# Substitutions in an antibody Fv against a Desulfomonile tiedjei response regulator

The target came from a Desulfomonile tiedjei response regulator with CheY-like receiver, AAA-type ATPase and DNA-binding domains, and its sequence may cover only one domain.

Target sequence: MSVILHVEDEHSVRLLYKEVFEELGYKVIQAVDAEEALKFLRGNRPDIIVLDLKMPGMGGKRFLDKFHKMNTKIPVVISTAYPYFQGDPTALKADAYVVKSGDMTELLDSIRNLLGKPD

Starting Fv: VH: EVQLVESGGGLVQPGGSLRLSCVASGLTVSDYSMSWVRQAPGKGLEWVSAIRGGDGRTYYSDSVKGRFTISRDSSMNTLYLQMDSLRVEDTAVYFCARLQPIIYLGLLINFRTADYWGQGTLVTVSS VL: QSVVTQPPSVSAAPGQKVTISCSGGSFKIGVYPISWYQQLPGTAPKLLIYDSDKRPSGIPDRFSGSKSGTSATLDITGLQTGDEADYYCGTFRLARNETVFGGGTKLTVL

Structure prediction before any mutation:
Amino acid sequence: MSVILHVEDEHSVRLLYKEVFEELGYKVIQAVDAEEALKFLRGNRPDIIVLDLKMPGMGGKRFLDKFHKMNTKIPVVISTAYPYFQGDPTALKADAYVVKSGDMTELLDSIRNLLGKPD
Amino acid sequence: EVQLVESGGGLVQPGGSLRLSCVASGLTVSDYSMSWVRQAPGKGLEWVSAIRGGDGRTYYSDSVKGRFTISRDSSMNTLYLQMDSLRVEDTAVYFCARLQPIIYLGLLINFRTADYWGQGTLVTVSS
Amino acid sequence: QSVVTQPPSVSAAPGQKVTISCSGGSFKIGVYPISWYQQLPGTAPKLLIYDSDKRPSGIPDRFSGSKSGTSATLDITGLQTGDEADYYCGTFRLARNETVFGGGTKLTVL
Repeated sequence: MSVILHVEDEHSVRLLYKEVFEELGYKVIQAVDAEEALKFLRGNRPDIIVLDLKMPGMGGKRFLDKFHKMNTKIPVVISTAYPYFQGDPTALKADAYVVKSGDMTELLDSIRNLLGKPD
Repeated sequence: EVQLVESGGGLVQPGGSLRLSCVASGLTVSDYSMSWVRQAPGKGLEWVSAIRGGDGRTYYSDSVKGRFTISRDSSMNTLYLQMDSLRVEDTAVYFCARLQPIIYLGLLINFRTADYWGQGTLVTVSS
Repeated sequence: QSVVTQPPSVSAAPGQKVTISCSGGSFKIGVYPISWYQQLPGTAPKLLIYDSDKRPSGIPDRFSGSKSGTSATLDITGLQTGDEADYYCGTFRLARNETVFGGGTKLTVL
């Protein structure tokens, strides 16, 4: 059972995404902000991180900077309301960049591919 | 006024094929997500297929995947359902529906709530 | 088999209130928008409630919807003989890109 660390500040969005991921057989650990996510990562190793860039406080960009310095090999998928900006160095530190959509196929395919799972 | 008129239903043998049409008026069919929903005699509603407005991405229930094909023709303002390898359990009234645009939690999940329905066309699959 | 369930039938007298449930079991229905449809005998379904608790134009306020984490309900007050119909809840499974209907509830007005 693959473990997702889901980093998302909006409570209702966390509930929806947890339901989707659990229906597909993932274990989901959620963090409301970057600080909580980094604290979890000091003692635990998820199989993949799904990260919203826009959060109060530290934010997703600062999370990625600190996570990158941890020198782990855990894949990161950015899931955000904002399209990719060419030249944004923080987004280049993630393994995939997915714009939030009511069709979650791109996100779920990115997770499956980065975990090396068959379709 | 939005109207959806289905046609093309009829009696067909198992293993046969049939194409349903849904002619739309009061809307441009390619601008909206559209769906087929069926109802077997005396039974409940069962979602069959949908096509997303704009890019035309298609979706199918597991019960019809590989046998049915949803499509549209913008010049005829018509939604189609091509039904191949028909089975007795496909016997139903087939409804065409327009899907309502709703934003939910910042996501556009508008293609699954049906706000306009046609009156249906009966497909009978019988040996 | 549907991931959401409804009682097969309910009945009440004219003027009374009835509640129709839509339950998800292990499917967390409360995280999704819920719709309700009325199907009068021999007719196509009609949208009664969308986004769990909103009414389209022309639907009287004696029809109302609500939801919790595990279920949704349709309340009908001031029952009329013309309310005798089948009622369906509907929702969406994002994991599978599927529309989901409940099995339907036959309302009899006695």

The target site combined a helical face with a neighbouring loop. The helix presented hydrophobic Val13, Leu15, Leu16, Val20 and Leu24 beside acidic Glu19 and Glu23. The loop ran from Lys100 to Met104, included Gly102 and Asp103, and led into a helix bearing Thr105, Glu106 and Asp109.

Binder residues are marked HC (heavy chain) or LC (light chain), with sequential numbering along each chain, and unmarked residues belong to the target. Each trial was compared with the parent sequence, the best design at that point. All structures and outcomes here were predicted computationally, and none was measured.

## Trial 1

LC K28N + LC V31L altered CDR-L1. LC Lys28 had rested against Glu19 and made a backbone hydrogen bond to it, while LC Val31 had touched Leu15, Leu16 and Glu19.

This form of the binder was predicted to grip the target far less tightly and was dropped. It had no reliable modelled pose. Losing a positive charge near Glu19 or crowding the helix with leucine could have been responsible.

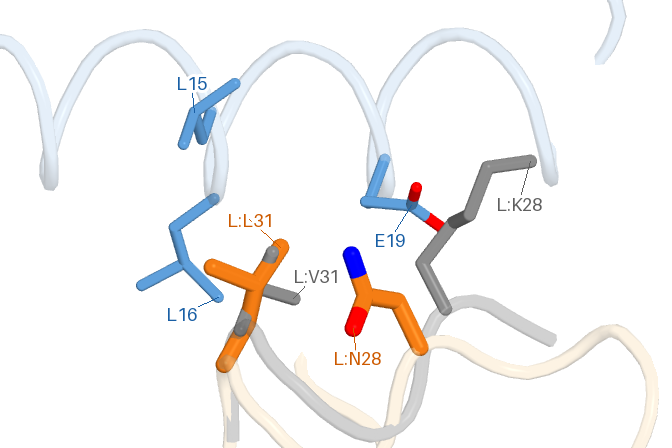
LC K28N + LC V31L are shown with target Leu15, Leu16 and Glu19, with old side chains in gray, new ones in orange and target residues in blue. Throughout, dashed lines are the polar contacts of just the one model drawn; the description keeps to bonds found in a majority of the models.

## Trial 2

HC R112Y + LC T99W placed aromatic side chains in CDR-H3 and CDR-L3. Neither original residue had touched the target consistently.

The pair improved predicted binding and entered the parent sequence. The new rings made no persistent target contact either, but LC Tyr32 now reached Glu19 and LC Ala95 reached Val20. The benefit may have come indirectly through loop shape, and it could not be assigned to either substitution.

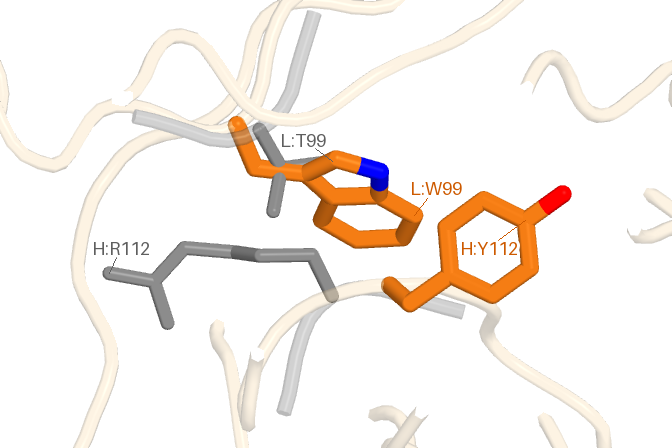
HC R112Y + LC T99W are shown, with no target residue near enough to draw.

## Trial 3

LC R93D + LC L94S changed neighbouring CDR-L3 residues. LC Arg93 had formed a salt bridge with Glu23, and LC Leu94 had nestled among Leu16, Val20, Gly102 and Met104.

The predicted result was a large setback, and the parent sequence stood. The variant could not be placed on the target with confidence. Aspartate plausibly repelled Glu23, while the small, polar serine would have covered the hydrophobic patch poorly.

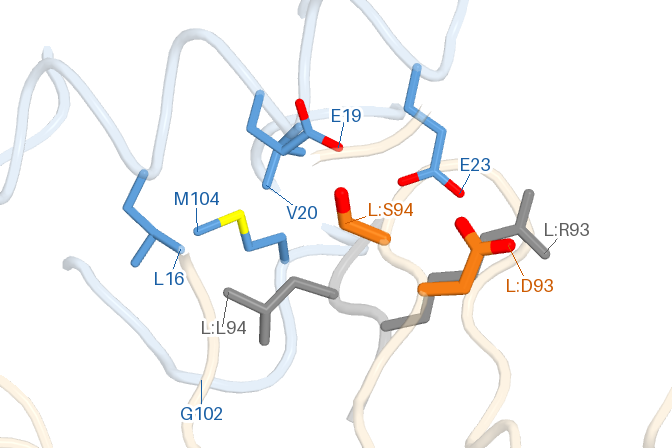
LC R93D + LC L94S are overlaid on the parent pose near target Leu16, Val20, Glu23 and Met104.

## Trial 4

HC Y104V + HC L107I introduced beta-branched residues into CDR-H3. HC Tyr104 had only grazed Leu16, whereas HC Leu107 had lain against Lys100 and Ser101.

Computed affinity worsened sharply, and the pair was discarded. No dependable pose was available to explain the loss. Branching close to the backbone, or removal of the aromatic ring, might have disturbed the shape of CDR-H3.

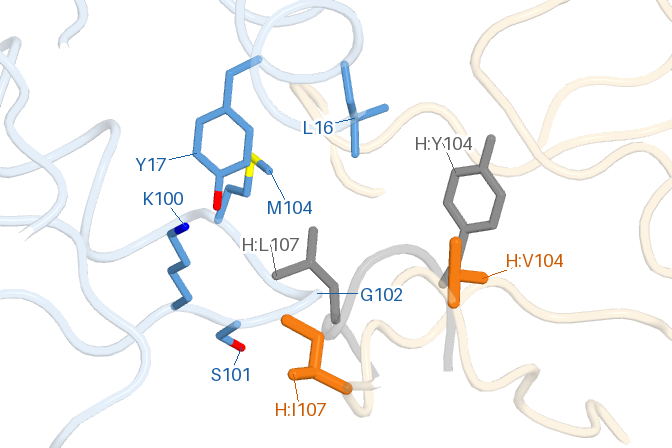
HC Y104V + HC L107I are overlaid on the parent pose near target Leu16, Lys100 and Ser101.

## Trial 5

This trial combined HC R52H + HC R57Y + HC L105V + LC V31R. Both CDR-H2 arginines had formed salt bridges with Asp103, and HC Arg57 had also hydrogen-bonded to Thr105. HC Leu105 had covered Ser12, Val13 and Leu16, and LC Val31 had met Leu15, Leu16 and Glu19.

Predicted affinity was greatly diminished relative to the parent sequence, which was kept. The binding geometry was unresolved. Removing positive charge beside Asp103 and disturbing hydrophobic packing on the helix were both plausible causes.

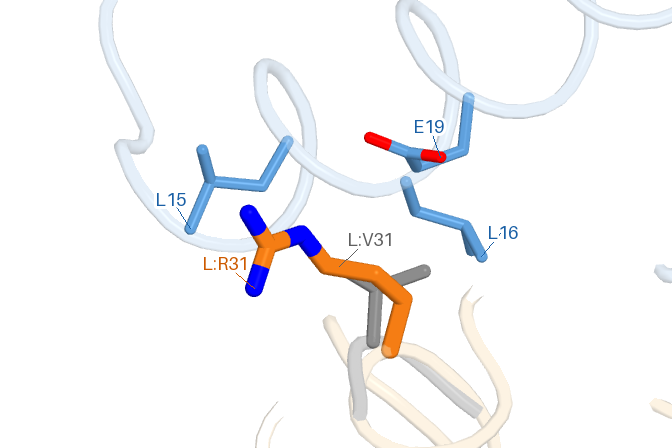
LC V31R is shown with target Leu15, Leu16 and Glu19.

## Trial 6

The substitutions were HC Y59W + HC L108A + LC S26N + LC Y32R. HC Tyr59 had hydrogen-bonded to Asp103, and the backbone of HC Leu108 to that of Gly102. LC Ser26 had brushed Glu19, and LC Tyr32 had leaned on Leu16 and Glu19.

The variant was predicted to bind worse and was set aside. HC Trp59 lay against Thr105, HC Ala108 kept the backbone bond, and LC Asn26 stayed peripheral. LC Arg32 paired with Glu19 and Glu23 but left Leu16. Elsewhere, HC Arg57 moved from Asp103 and Thr105 to Asp109. The new salt bridges apparently did not offset the other changes, among them the loss of aromatic cover on Leu16.

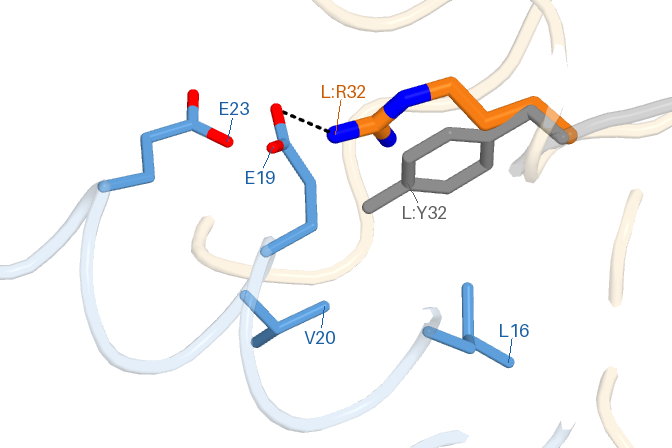
LC Y32R is shown with target Leu16, Glu19, Val20 and Glu23.

## Trial 7

HC R57E + HC Y59R rearranged charge in CDR-H2. HC Arg57 had paired with Asp103 and hydrogen-bonded to Thr105, while HC Tyr59 had touched and hydrogen-bonded to Asp103.

This form was modelled as gripping the target less tightly and was not retained. HC Arg59 formed a salt bridge with Asp103, but HC Glu57 put a negative charge near the same aspartate. That repulsion, along with lost packing at Val20, Ser101 and Gly102, probably outweighed the new pairing.

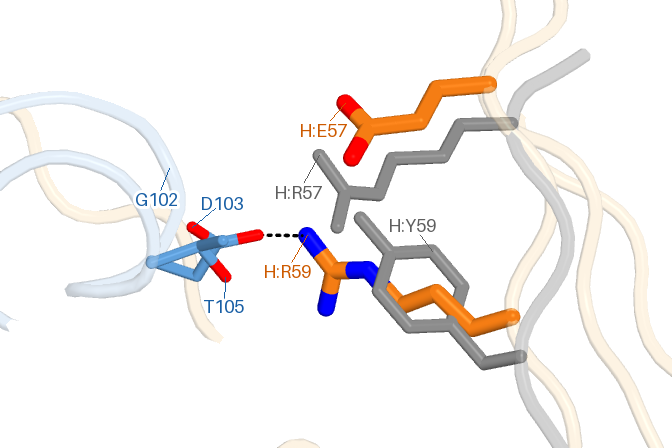
HC R57E + HC Y59R are shown with target Gly102, Asp103 and Thr105.

## Trial 8

HC R52K + LC Y32H + LC L94K + LC N97G spanned both parts of the site. HC Arg52 had paired with Asp103, and LC Asn97 had hydrogen-bonded to Asp103 and Thr105. LC Tyr32 had contacted Leu16 and Glu19, and LC Leu94 had sat among Leu16, Val20, Gly102 and Met104.

The combination greatly weakened predicted binding, leaving the parent sequence unchanged. No trustworthy pose emerged. Placing lysine in a hydrophobic patch was a likely penalty, consistent with the serine variant in trial 3, although neither trial isolated that position.

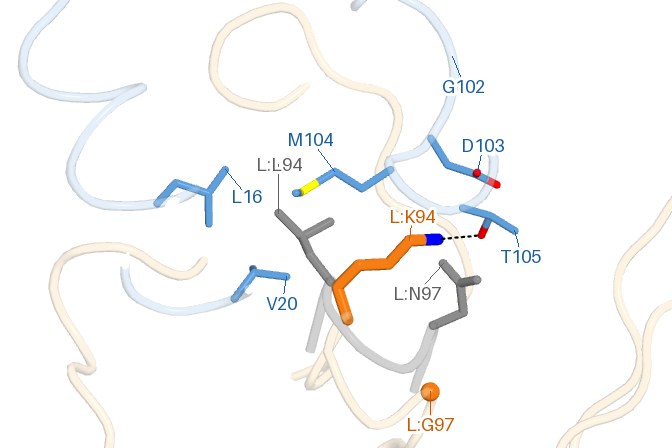
LC L94K + LC N97G are shown with target Leu16, Val20, Asp103, Met104 and Thr105.

## Trial 9

HC Y59F + LC R93I replaced polar groups with nonpolar ones. HC Tyr59 had hydrogen-bonded to Asp103, and LC Arg93 had lain against Glu23 in a salt bridge.

In the prediction this was a major setback, and the pair was dropped. The variant's position on the target was uncertain. Phenylalanine lacks a hydroxyl and isoleucine a charge, so the target's acidic residues may have been left short of partners.

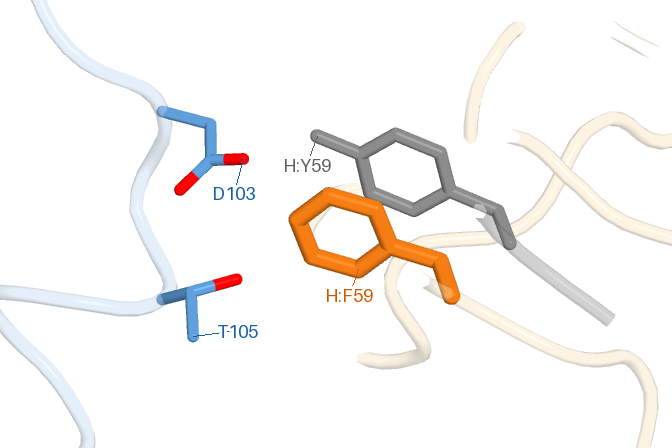
HC Y59F is shown with target Asp103 and Thr105.

## Trial 10

HC I103P + LC F92H + LC L94P + LC R96H altered both CDR3 loops. HC Ile103 had made no persistent contact, and LC Phe92 had skimmed Gly102. LC Leu94 had touched Leu16, Val20, Gly102 and Met104, and LC Arg96 had paired with Glu23.

Predicted affinity improved, and this variant became the parent sequence. LC Pro94 retained Val20 and Met104, while HC Pro103 made no lasting contact. LC His92 lightly touched Asp103, as LC His96 did Glu23 and Leu24. HC Arg52 gained a salt bridge with Glu106, HC Arg57 shifted to Asp109, and HC Tyr59 lost its hydrogen bond to Asp103.

The same arginine pairings had appeared in trial 6, so they seemed insufficient to explain the gain. The prolines may have stiffened the loops while keeping LC position 94 nonpolar, but no substitution was tested alone.

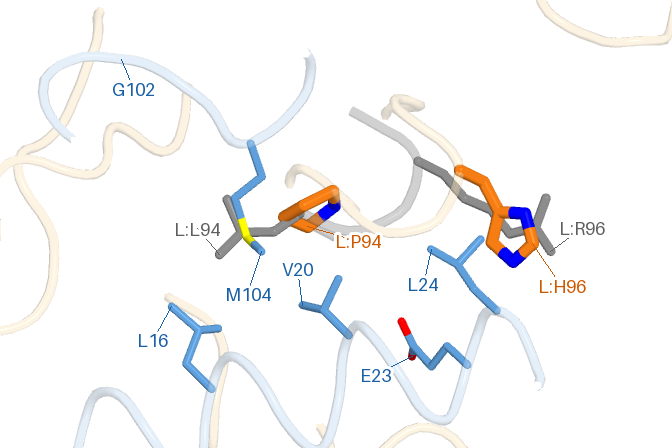
LC L94P + LC R96H are shown with target Val20, Glu23, Leu24 and Met104.

## Trial 11

HC F111M + HC A114P changed CDR-H3. In the parent sequence, HC Phe111 had rested on Leu16, and HC Ala114 had lacked any regular target contact.

Computed affinity improved over the parent sequence, and both substitutions were carried forward. HC Met111 lay against Gly102, while HC Pro114 had no regular partner. HC Leu105 gained contact with Val13, HC Ile109 with Ser101 and LC Pro94 with Gly102, although other CDR-H3 contacts with Val13, Tyr17 and Ser101 disappeared. Flexible methionine may have fitted the exposed backbone at Gly102, or proline may have steadied the base of CDR-H3.

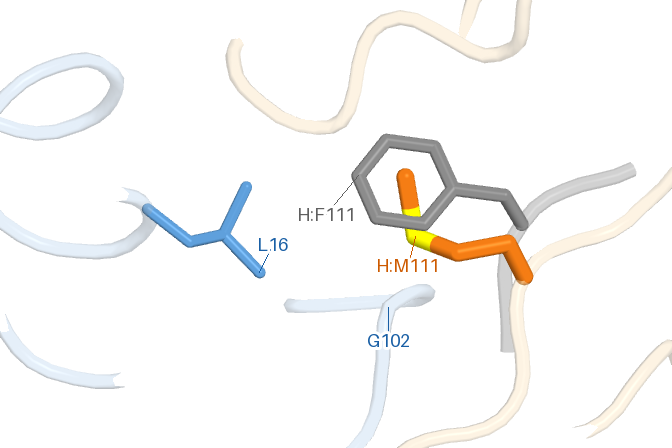
HC F111M is shown with target Leu16 and Gly102.

## Trial 12

LC S52N + LC D53N modified CDR-L2, where neither residue had engaged the target consistently.

The variant was predicted to bind about as well, and the parent sequence was kept. Neither asparagine established a contact, which suggested that these positions lay too far from the site to matter much.

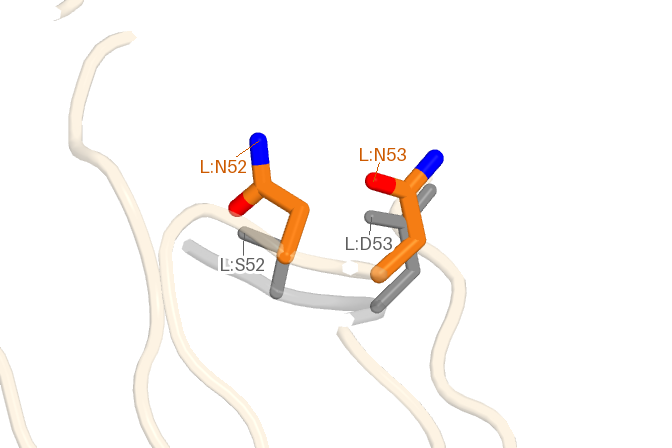
LC S52N + LC D53N are shown, with no target residue within drawing distance.

## Trial 13

HC I109T + LC K28L affected CDR-H3 and CDR-L1. HC Ile109 had contacted Val13, Lys100 and Ser101, and LC Lys28 had lain against Glu19 and formed a salt bridge with it.

This form was expected to grip the target much less tightly and was discarded. HC Thr109 kept only Ser101, and LC Leu28 touched Glu19 without pairing with its charge. Reduced hydrophobic packing and the missing salt bridge were both likely contributors, the latter consistent with the removal of this lysine in trial 1.

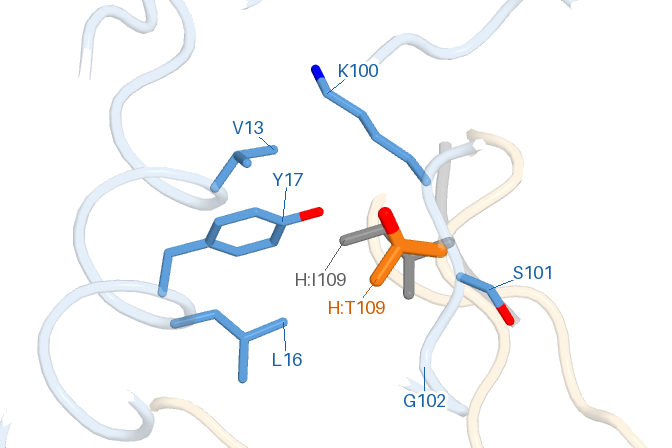
HC I109T is shown with target Val13, Lys100 and Ser101.

## Trial 14

This trial combined HC N110D + LC V31I + LC Y32R + LC P94L. HC Asn110 had shared a backbone hydrogen bond with Gly102. LC Val31 had touched Leu15, Leu16 and Glu19, LC Tyr32 had covered Leu16, and LC Pro94 had met Val20, Gly102 and Met104.

The combination strongly weakened predicted binding and was not adopted. HC Asp110 and LC Ile31 preserved the earlier contacts, LC Leu94 reached Leu16, Val20, Asp103 and Met104, and LC Arg32 exchanged Leu16 for a salt bridge with Glu23. HC Ile109 lost Ser101, and HC Met111 lost Gly102. Looser CDR-H3 packing or, as in trial 6, loss of the tyrosine may have been costly. Leucine at LC position 94 was a less obvious cause, since earlier parent sequences had carried it.

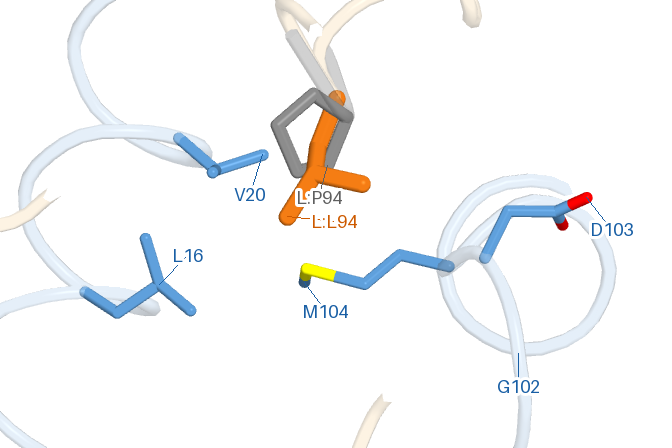
LC P94L is shown with target Leu16, Val20, Gly102, Asp103 and Met104.

## Best design and target preferences

The best design came from trial 11 and was predicted to bind far better than the starting Fv, with a confidently modelled interface. It carried HC I103P + HC F111M + HC R112Y + HC A114P + LC F92H + LC L94P + LC R96H + LC T99W.

Final Fv: VH: EVQLVESGGGLVQPGGSLRLSCVASGLTVSDYSMSWVRQAPGKGLEWVSAIRGGDGRTYYSDSVKGRFTISRDSSMNTLYLQMDSLRVEDTAVYFCARLQPIPYLGLLINMYTPDYWGQGTLVTVSS VL: QSVVTQPPSVSAAPGQKVTISCSGGSFKIGVYPISWYQQLPGTAPKLLIYDSDKRPSGIPDRFSGSKSGTSATLDITGLQTGDEADYYCGTHRPAHNEWVFGGGTKLTVL

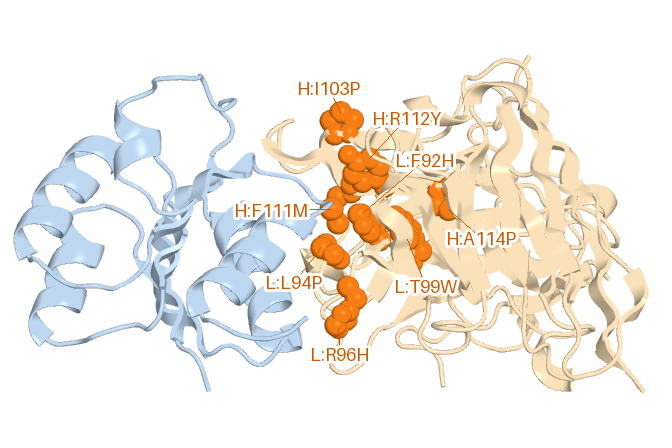
The final complex is shown with the target in pale blue, the binder in pale orange and side chains that differ from the start as orange spheres.

The predictions favored nonpolar cover across the middle of the site. HC Leu105, LC Val31 and LC Tyr32 surrounded Leu16, and LC Pro94 lay on Val20 and Met104. HC Ile109 and HC Met111 fitted against the target loop, where HC Asn110 supplied a backbone hydrogen bond. Around this centre, the predictions favored positive side chains facing the acids: LC Lys28 at Glu19, LC Arg93 at Glu23, HC Arg52 at Asp103 and Glu106, and HC Arg57 at Asp109. HC Tyr59 added a hydrogen bond to Thr105. Every predicted gain also included a proline or aromatic residue at a CDR3 position without persistent target contact, suggesting a role for loop support.

Because substitutions came in groups, the lessons for single positions remained inferences. The predictions disfavored variants that removed or reversed those positive charges, put serine or lysine at LC position 94, shortened HC Leu105 or HC Ile109, or replaced HC Tyr59 or LC Tyr32, even when the replacement formed a new salt bridge.